Client: The target is a bacterial gamma-glutamylcyclotransferase.

Target sequence: MDYIYYFAYGSNLNLKQMKIRCPEFKLIKAITLDGYRLIFRSVADIEKDSNSKVEGVIFMISNQDERNLDKHEGVPNIYRKEYFNCIIDNNEESVLYYKMNSAGIGKPTNKYYNAIQEGYLQNNLNISILKDALKYSISNKKEPIFFSAKWRD

Starting binder sequence: QLNARELAEAFLRELRERLAEARNNPELRDKVGGAEEKLARVERILAVLERFAPSDDRFSEAEKARVNDKLAEVEELMAVLTSDEDFGAGV

The predicted pose of the binder on its target:
Amino acid sequence: MDYIYYFAYGSNLNLKQMKIRCPEFKLIKAITLDGYRLIFRSVADIEKDSNSKVEGVIFMISNQDERNLDKHEGVPNIYRKEYFNCIIDNNEESVLYYKMNSAGIGKPTNKYYNAIQEGYLQNNLNISILKDALKYSISNKKEPIFFSAKWRD
Amino acid sequence: QLNARELAEAFLRELRERLAEARNNPELRDKVGGAEEKLARVERILAVLERFAPSDDRFSEAEKARVNDKLAEVEELMAVLTSDEDFGAGV
């Protein structure tokens, strides 16, 4: 069975939720992704920012898991698939992540944020990165997040 | 690449499919009705807004304010739907 590597930075860090979405997943390692910022557009997203970093987990997922996840993440219209290279077991590997197709900025619901925070704790990730992303998204609110461009000309 | 209307419709279609799948999951089934009502509300608002062109000078300030209120309601409903702990984005 073929597998791919997938980088989670949002609520898929929460292993209970990840098990539902990708039942065949294997946890590989936590990593720091330099040159990206974690941000909220109601949902989690990451974007390039040379002075920032994001922490997350690389999972190995099956082809069926990837199909399930693509559907859950609304590919290609809500999120699109992007890739970065990472050394895994001394080999350079292509790693999938999901990037949101919206530029809005706004806080998540408390329940969604708490699910991500639980994932951070489960994976021993740096909670300050998550708290800073929330603070940034509140302080830099940029509406609209959804449906905005057409109506607002 | 989709235009703004097509993107909005794609968001709604993805959420509708996700909620339809959740009806067949015993752990999620009781949570689906509230989300479906919010989705239906979004769809009704957007159908009304299709009659308003942003550049149409015929609209009064009161009409423009009501349109902006409805757009704000859409944004709020979509935020709740897309960041829901059960139905929201995982990434």
């Amino acid at each position: 069975m073929d597998y791919i590597y997938y980088f989670a930075y949002g609520s898929n860090l929460n292993l209970k939720q990840m098990k539902i979405r990708c039942p065949e997943f294997k946890l590989i390692k936590a990593i720091t992704l330099d040159g990206y910022r974690l941000i909220f557009r109601s949902v989690a997203d990451i974007e390039k920012d040379s002075n920032s970093k994001v922490e997350g987990v690389i999972f190995m997922i099956s082809n069926q898991d990837e199909r399930n996840l693509d559907k859950h993440e609304g590919v290609p219209n809500i999120y699109r698939k992007e890739y970065f290279n990472c050394i895994i077991d001394n080999n350079e590997e292509s790693v999938l992540y999901y990037k949101m197709n919206s530029a809005g900025i706004g806080k998540p619901t408390n329940k969604y944020y708490n699910a991500i925070q639980e994932g951070y704790l489960q994976n021993n990730l740096n909670i300050s990165i998550l708290k800073d992303a929330l603070k940034y998204s509140i302080s830099n609110k940029k509406e609209p997040i959804f449906f905005s461009a057409k109506w607002r000309d | 690449q989709l235009n703004a209307r097509e993107l909005a419709e794609a968001f709604l279609r993805e959420l509708r499919e996700r909620l339809a799948e959740a009806r067949n999951n015993p752990e999620l089934r009781d949570k689906v009705g509230g989300a479906e009502e919010k989705l239906a509300r979004v769809e009704r608002i957007l159908a009304v807004l299709e009659r308003f062109a942003p550049s149409d000078d015929r609209f009064s300030e009161a009409e423009k304010a009501r349109v902006n209120d409805k757009l704000a309601e859409v944004e709020e409903l979509m935020a709740v739907l897309t960041s829901d702990e059960d139905f929201g984005a995982g990434v």

Consultant: The structures and binding changes described here are computational predictions, not experimental observations.

Client: The first trial changes binder threonine 82 to leucine and serine 83 to glycine. What happens?

Consultant: In the binder's third helix, Thr82 touches target Phe146, and Ser83 touches target Tyr112. The pair is expected to reduce affinity. Neither replacement keeps a steady contact, and the binder shifts position. Losing either contact could be responsible.

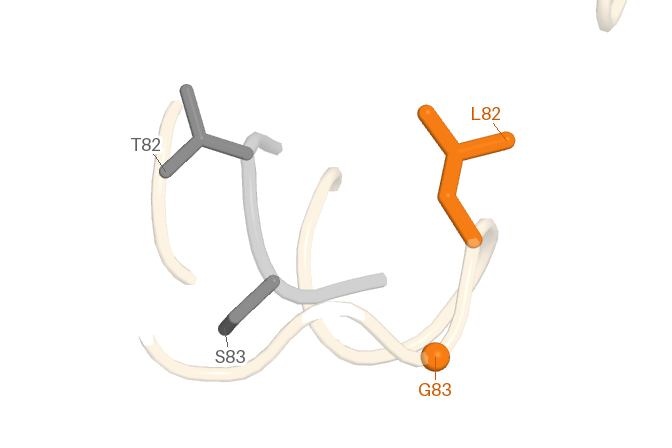
Threonine 82 to leucine and serine 83 to glycine, with the old binder overlaid on the new pose, old side chains gray and new orange; target residues, blue elsewhere, are too distant to appear. These views use one predicted model apiece and draw its polar contacts as dashes; the discussion ignores those that don't recur across predictions.

Client: What about serine 83 to phenylalanine alone?

Consultant: The starting binder remains the parent sequence, with Ser83 against target Tyr112. Affinity is expected to fall. The ring meets target Val43, Glu73, Ile78 and Tyr79 as the binder shifts, and binder Arg18 stops packing against target His72. Accommodating the bulk may disturb contacts elsewhere.

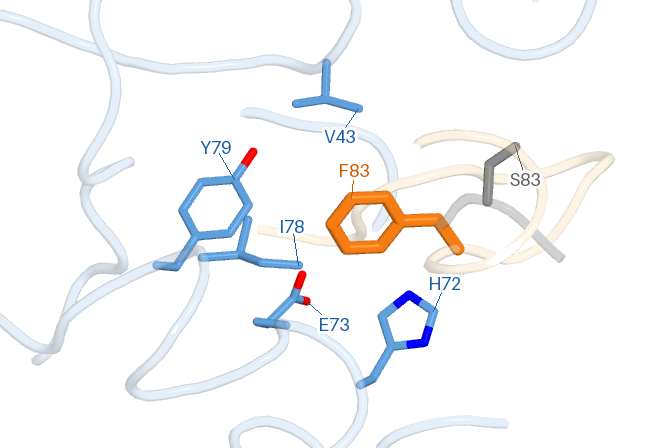
Serine 83 to phenylalanine near target Val43, Glu73, Ile78 and Tyr79, with the old binder overlaid on the new pose.

Client: And alanine 8 to leucine with glutamate 75 to serine?

Consultant: Ala8, in the first helix, touches target Phe147. Glu75, in the third, rests against target Phe146 and hydrogen-bonds to its backbone. Together these mutations are expected to enhance affinity, and both enter the parent sequence. Leu8 has no consistent partner and Ser75 only grazes those phenylalanines, but binder Leu71 gains contact with Phe147. The helices may settle better there, though this trial cannot credit either mutation alone.

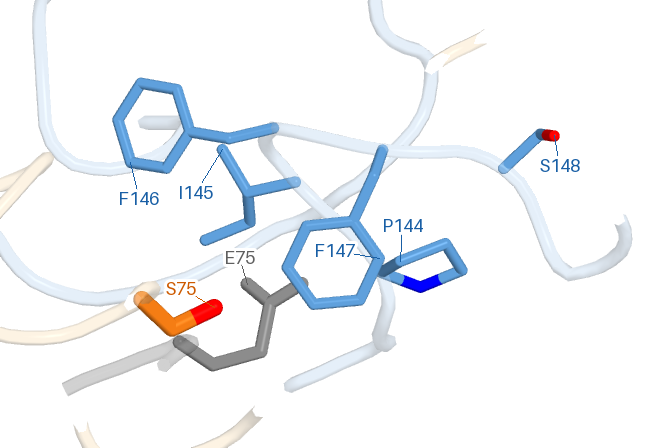
Glutamate 75 to serine beside target residues Pro144 through Ser148.

Client: How does leucine 7 to glutamine fare?

Consultant: Leu7, in the first helix, lies against target Asn77. This mutation is expected to reduce affinity sharply. Gln7 hydrogen-bonds to target Ser102, while binder Pro54 loses target Trp151. The new bond may not repay the cost of confining a long polar side chain.

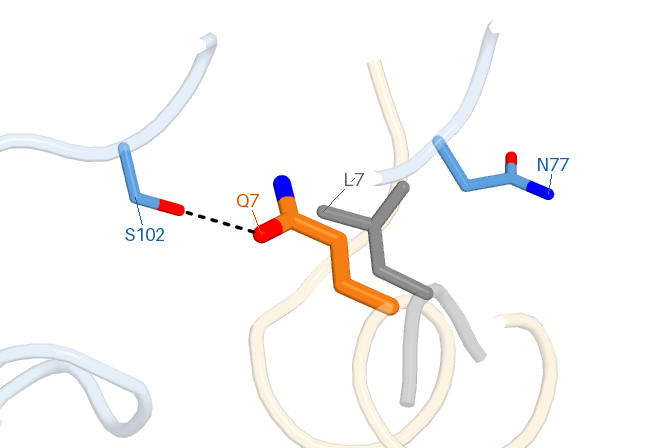
Leucine 7 to glutamine with target Asn77 and Ser102.

Client: What if we change serine 75 to glutamate, its starting identity?

Consultant: Binder Ser75 only brushes target Phe146 and Phe147. A large reduction in affinity is expected. The variant cannot be placed reliably, so its contacts are unknown. With Leu8 present, serine is clearly preferred, perhaps because a longer, charged side chain fits poorly beside those aromatic rings.

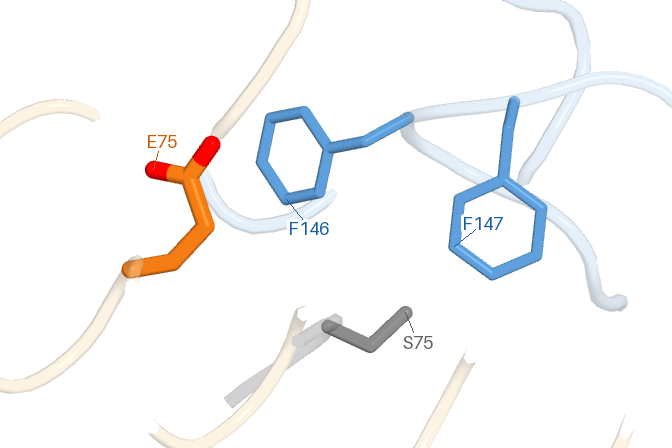
Serine 75 to glutamate near target Phe146 and Phe147, with the variant overlaid on the earlier pose.

Client: What comes of phenylalanine 11 to glutamine with leucine 49 to valine?

Consultant: Phe11, in the first helix, contacts target Ile78, and Leu49, in the second, contacts target Trp151. The combination is expected to reduce affinity greatly. The binder shifts, with Gln11 touching target Phe146 and hydrogen-bonding to the Phe147 backbone, while Val49 has no steady partner. Lost hydrophobic packing at either site is a plausible cause.

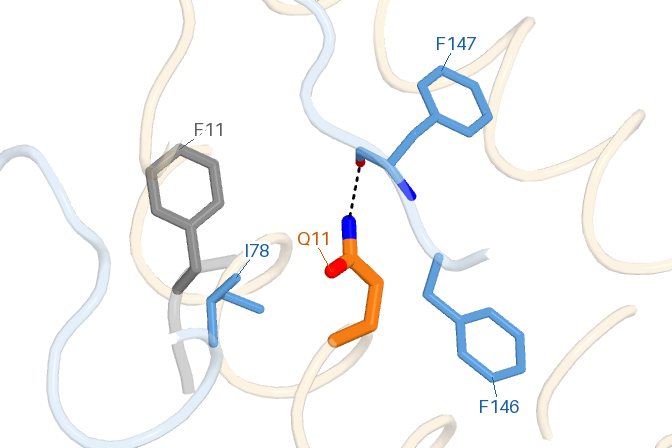
Phenylalanine 11 to glutamine with target Ile78, Phe146 and Phe147, the old binder overlaid on the new pose.

Client: And serine 75 to tyrosine with valine 91 to methionine?

Consultant: Binder Ser75 skims target Phe146 and Phe147. Val91, ending the binder's tail, nestles among target Tyr9, Ala44, Glu73, Tyr79 and Tyr98, its backbone hydrogen-bonded to Tyr6, Tyr9, Gly10 and Glu73. Expected affinity drops steeply, and no dependable bound arrangement emerges. Either larger side chain might crowd its site.

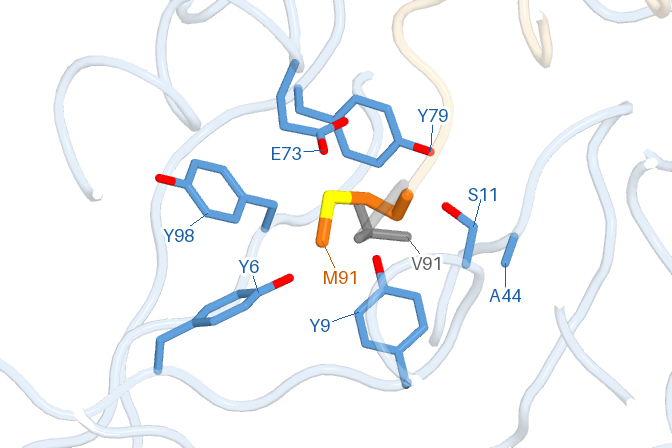
Valine 91 to methionine among target Tyr6, Tyr9, Ala44, Glu73, Tyr79 and Tyr98.

Client: What about aspartate 56 to tyrosine with alanine 89 to phenylalanine?

Consultant: Asp56, in the second helix, has no steady target contact. Ala89, in the tail, touches target Glu73 and Tyr79 and shares a backbone hydrogen bond with His72. This pair is expected to enhance affinity and joins the parent sequence. Tyr56 lies against target Trp151, while Phe89 reaches target Ile78 as well as Glu73 and Tyr79. Both rings probably bury more nonpolar surface, but their contributions cannot be separated.

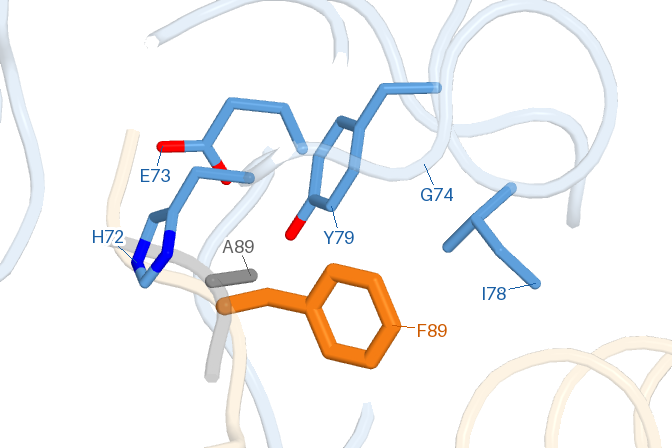
Alanine 89 to phenylalanine with target His72, Glu73, Ile78 and Tyr79.

Client: How about glutamate 21 to lysine with phenylalanine 59 to aspartate?

Consultant: In this parent sequence, Glu21 of the first helix forms a salt bridge with target Lys71. Phe59, in a binder loop, has no regular target partner. Reduced affinity is expected. Lys21 puts a positive charge beside Lys71, probably turning attraction into repulsion. Asp59 also stays off the target, though it could affect the binder's fold.

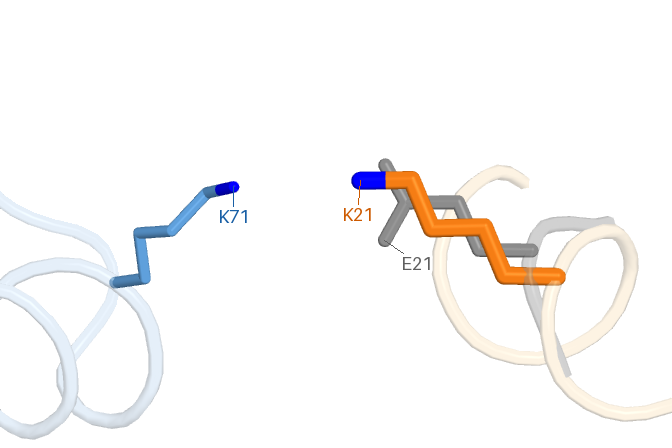
Glutamate 21 to lysine beside target Lys71.

Client: What does glutamate 50 to aspartate do?

Consultant: Glu50, in the second helix, makes no lasting target contact. Affinity is expected to stay about the same, and the parent sequence is retained. Asp50 only grazes target Trp151, so shortening this peripheral side chain while keeping its charge seems to matter little.

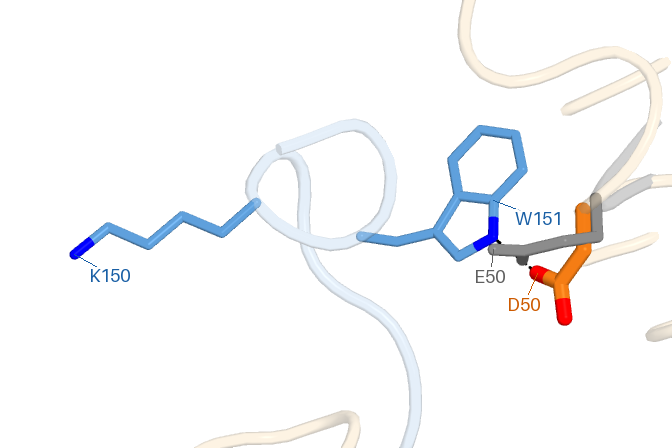
Glutamate 50 to aspartate near target Lys150 and Trp151.

Client: And leucine 2 to phenylalanine?

Consultant: Leu2, in the binder's opening loop, rests against target Asn101, and their backbones share a hydrogen bond. The mutation is expected to reduce affinity. Phe2 contacts target Asn77 instead, while binder Gln1 loses target Ser102 and binder Leu7 loses target Met100. The ring may draw this end of the binder out of place.

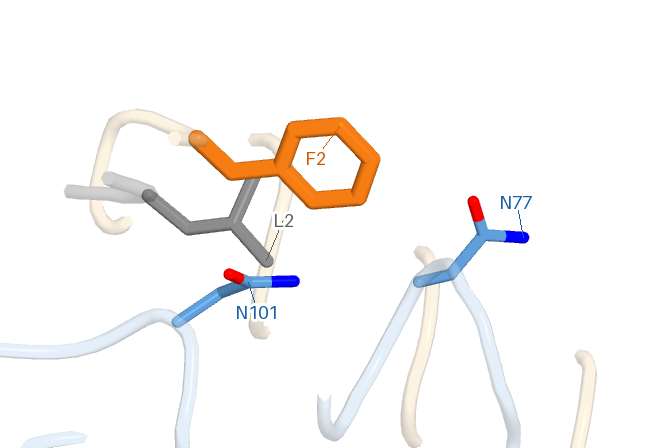
Leucine 2 to phenylalanine with target Asn77 and Asn101.

Client: What happens with methionine 78 to isoleucine and serine 83 to phenylalanine?

Consultant: In the third helix, Met78 touches target Phe146 and Ser83 touches target Tyr112. These mutations are expected to reduce affinity substantially. Ile78 still meets Phe146, and Phe83 contacts target Ser42, Val43, Thr109 and Tyr112, but binder Glu85 loses target Gln17 and Arg21. The ring, also unfavorable alone, may displace the tail, and branching at position 78 could add strain.

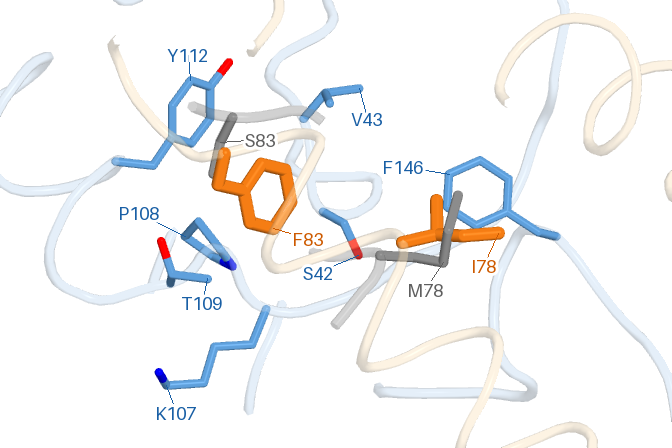
Methionine 78 to isoleucine and serine 83 to phenylalanine with target Ser42, Val43, Thr109, Tyr112 and Phe146.

Client: How do leucine 8 to tyrosine and alanine 53 to leucine compare with the parent sequence?

Consultant: Binder Leu8 now sits against target Phe146 and Phe147, and Ala53, in the second helix, touches target Trp151. Expected affinity is lower. Tyr8 merely brushes target Ile145, Leu53 stays on Trp151, and binder Leu2 loses target Asn101. Tyrosine may fit poorly where leucine sits, although Leu53 could share responsibility.

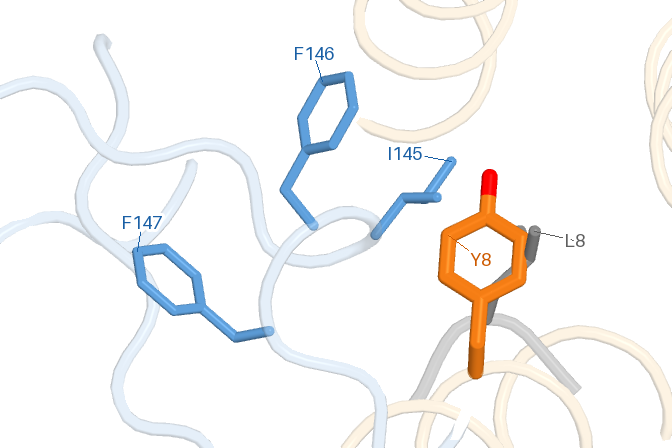
Leucine 8 to tyrosine near target Ile145, Phe146 and Phe147.

Client: And arginine 18 to threonine with methionine 78 to valine?

Consultant: Arg18, in the first helix, lies against target His72 and hydrogen-bonds to the backbone of Lys71 and His72. Binder Met78 touches target Phe146. The pair is expected to reduce affinity severely. Val78 keeps its partner, but Thr18 has none, probably being too short to replace arginine's bonds. Both replacements also branch near the backbone, which helices generally disfavor.

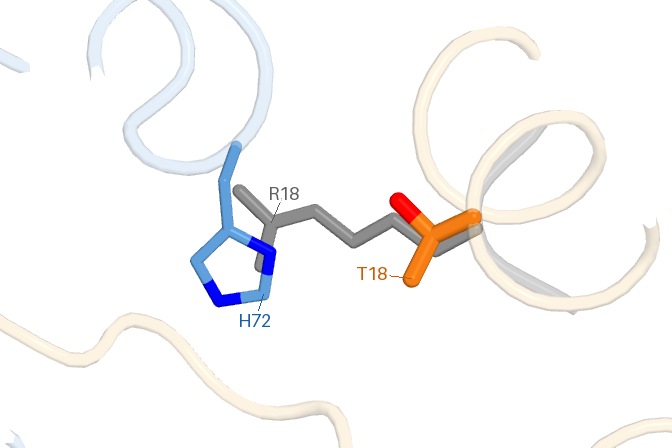
Arginine 18 to threonine near target His72, with the old binder overlaid on the new pose.

Client: What about leucine 7 to serine?

Consultant: Binder Leu7 now contacts target Met100 and Ser102. The mutation is expected to enhance affinity and becomes part of the parent sequence. Ser7 hydrogen-bonds to Ser102, and binder Glu14 gains contact with target Ile78. Glutamine also bonds to Ser102 yet fares badly in an earlier parent sequence, so serine's small size may matter more than the bond alone.

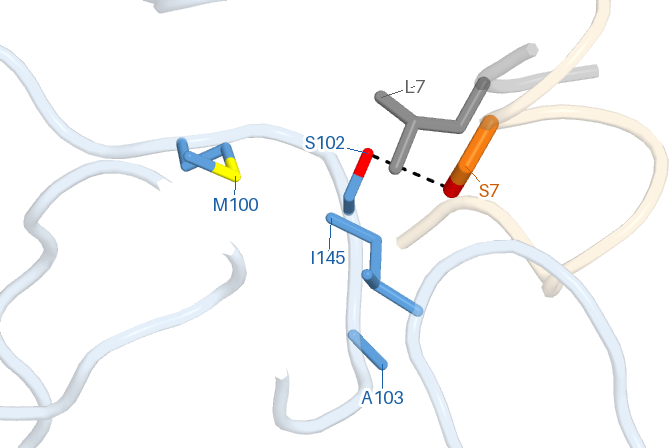
Leucine 7 to serine with target Met100, Ser102, Ala103 and Ile145.

Client: How does glutamine 1 to tyrosine with threonine 82 to tyrosine fare?

Consultant: Gln1, at the binder's tip, touches target Ala103, while binder Thr82 now grazes target Ser42 and Val43. Affinity is expected to be much reduced. Tyr1 scarcely reaches target Ala149, and Tyr82 meets target Phe146. Binder Leu2 loses target Asn101, and binder Ala4 loses target Phe147, suggesting that one or both rings unsettle the start of the chain.

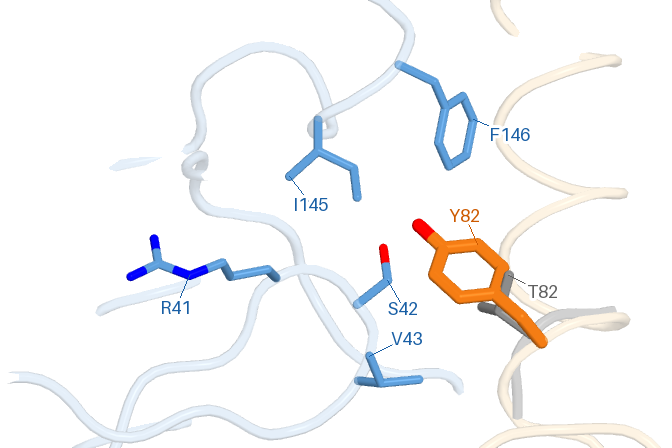
Threonine 82 to tyrosine with target Ser42, Val43, Ile145 and Phe146.

Client: Which design comes out best overall?

Consultant: The one carrying Ser7, Leu8, Tyr56, Ser75 and Phe89. Together these mutations are expected to enhance affinity greatly over the start, and the interface is predicted with confidence.

Its sequence: QLNARESLEAFLRELRERLAEARNNPELRDKVGGAEEKLARVERILAVLERFAPSYDRFSEAEKARVNDKLAEVSELMAVLTSDEDFGFGV

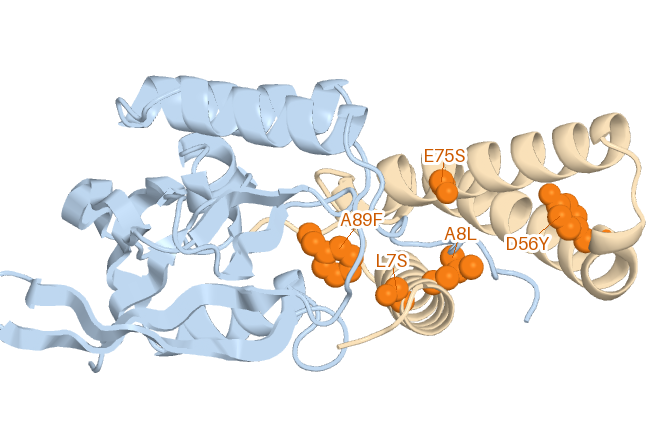
The final complex, with the target pale blue, the binder pale orange and side chains that differ from the start as orange spheres.

Client: So what does this target want from a binder?

Consultant: The predictions favor hydrophobic cover for target Phe146, Phe147 and Trp151, supplied by binder Leu8, Phe11, Leu49, Tyr56, Leu71 and Met78. In the tail, they favor an aromatic residue at 89 against target Ile78 and Tyr79, followed by Gly90 and a compact Val91, whose backbones hydrogen-bond to the target's Tyr9 to Ser11 loop.

Among the binder's polar residues, they favor a long hydrogen-bond donor at 18 for the backbone around target His72, and a negative charge at 21 facing target Lys71. Small serines suit binder positions 7, 75 and 83, and leucine suits position 2. Those four preferences have support from single mutations, while the rest rely on paired mutations or modelled contacts.

The predictions argue against long polar side chains at binder positions 7 and 75, bulky rings at 2 and 83 and, less certainly, a positive charge at 21. An added contact is a poor guide to predicted affinity when it comes at the expense of the fit elsewhere.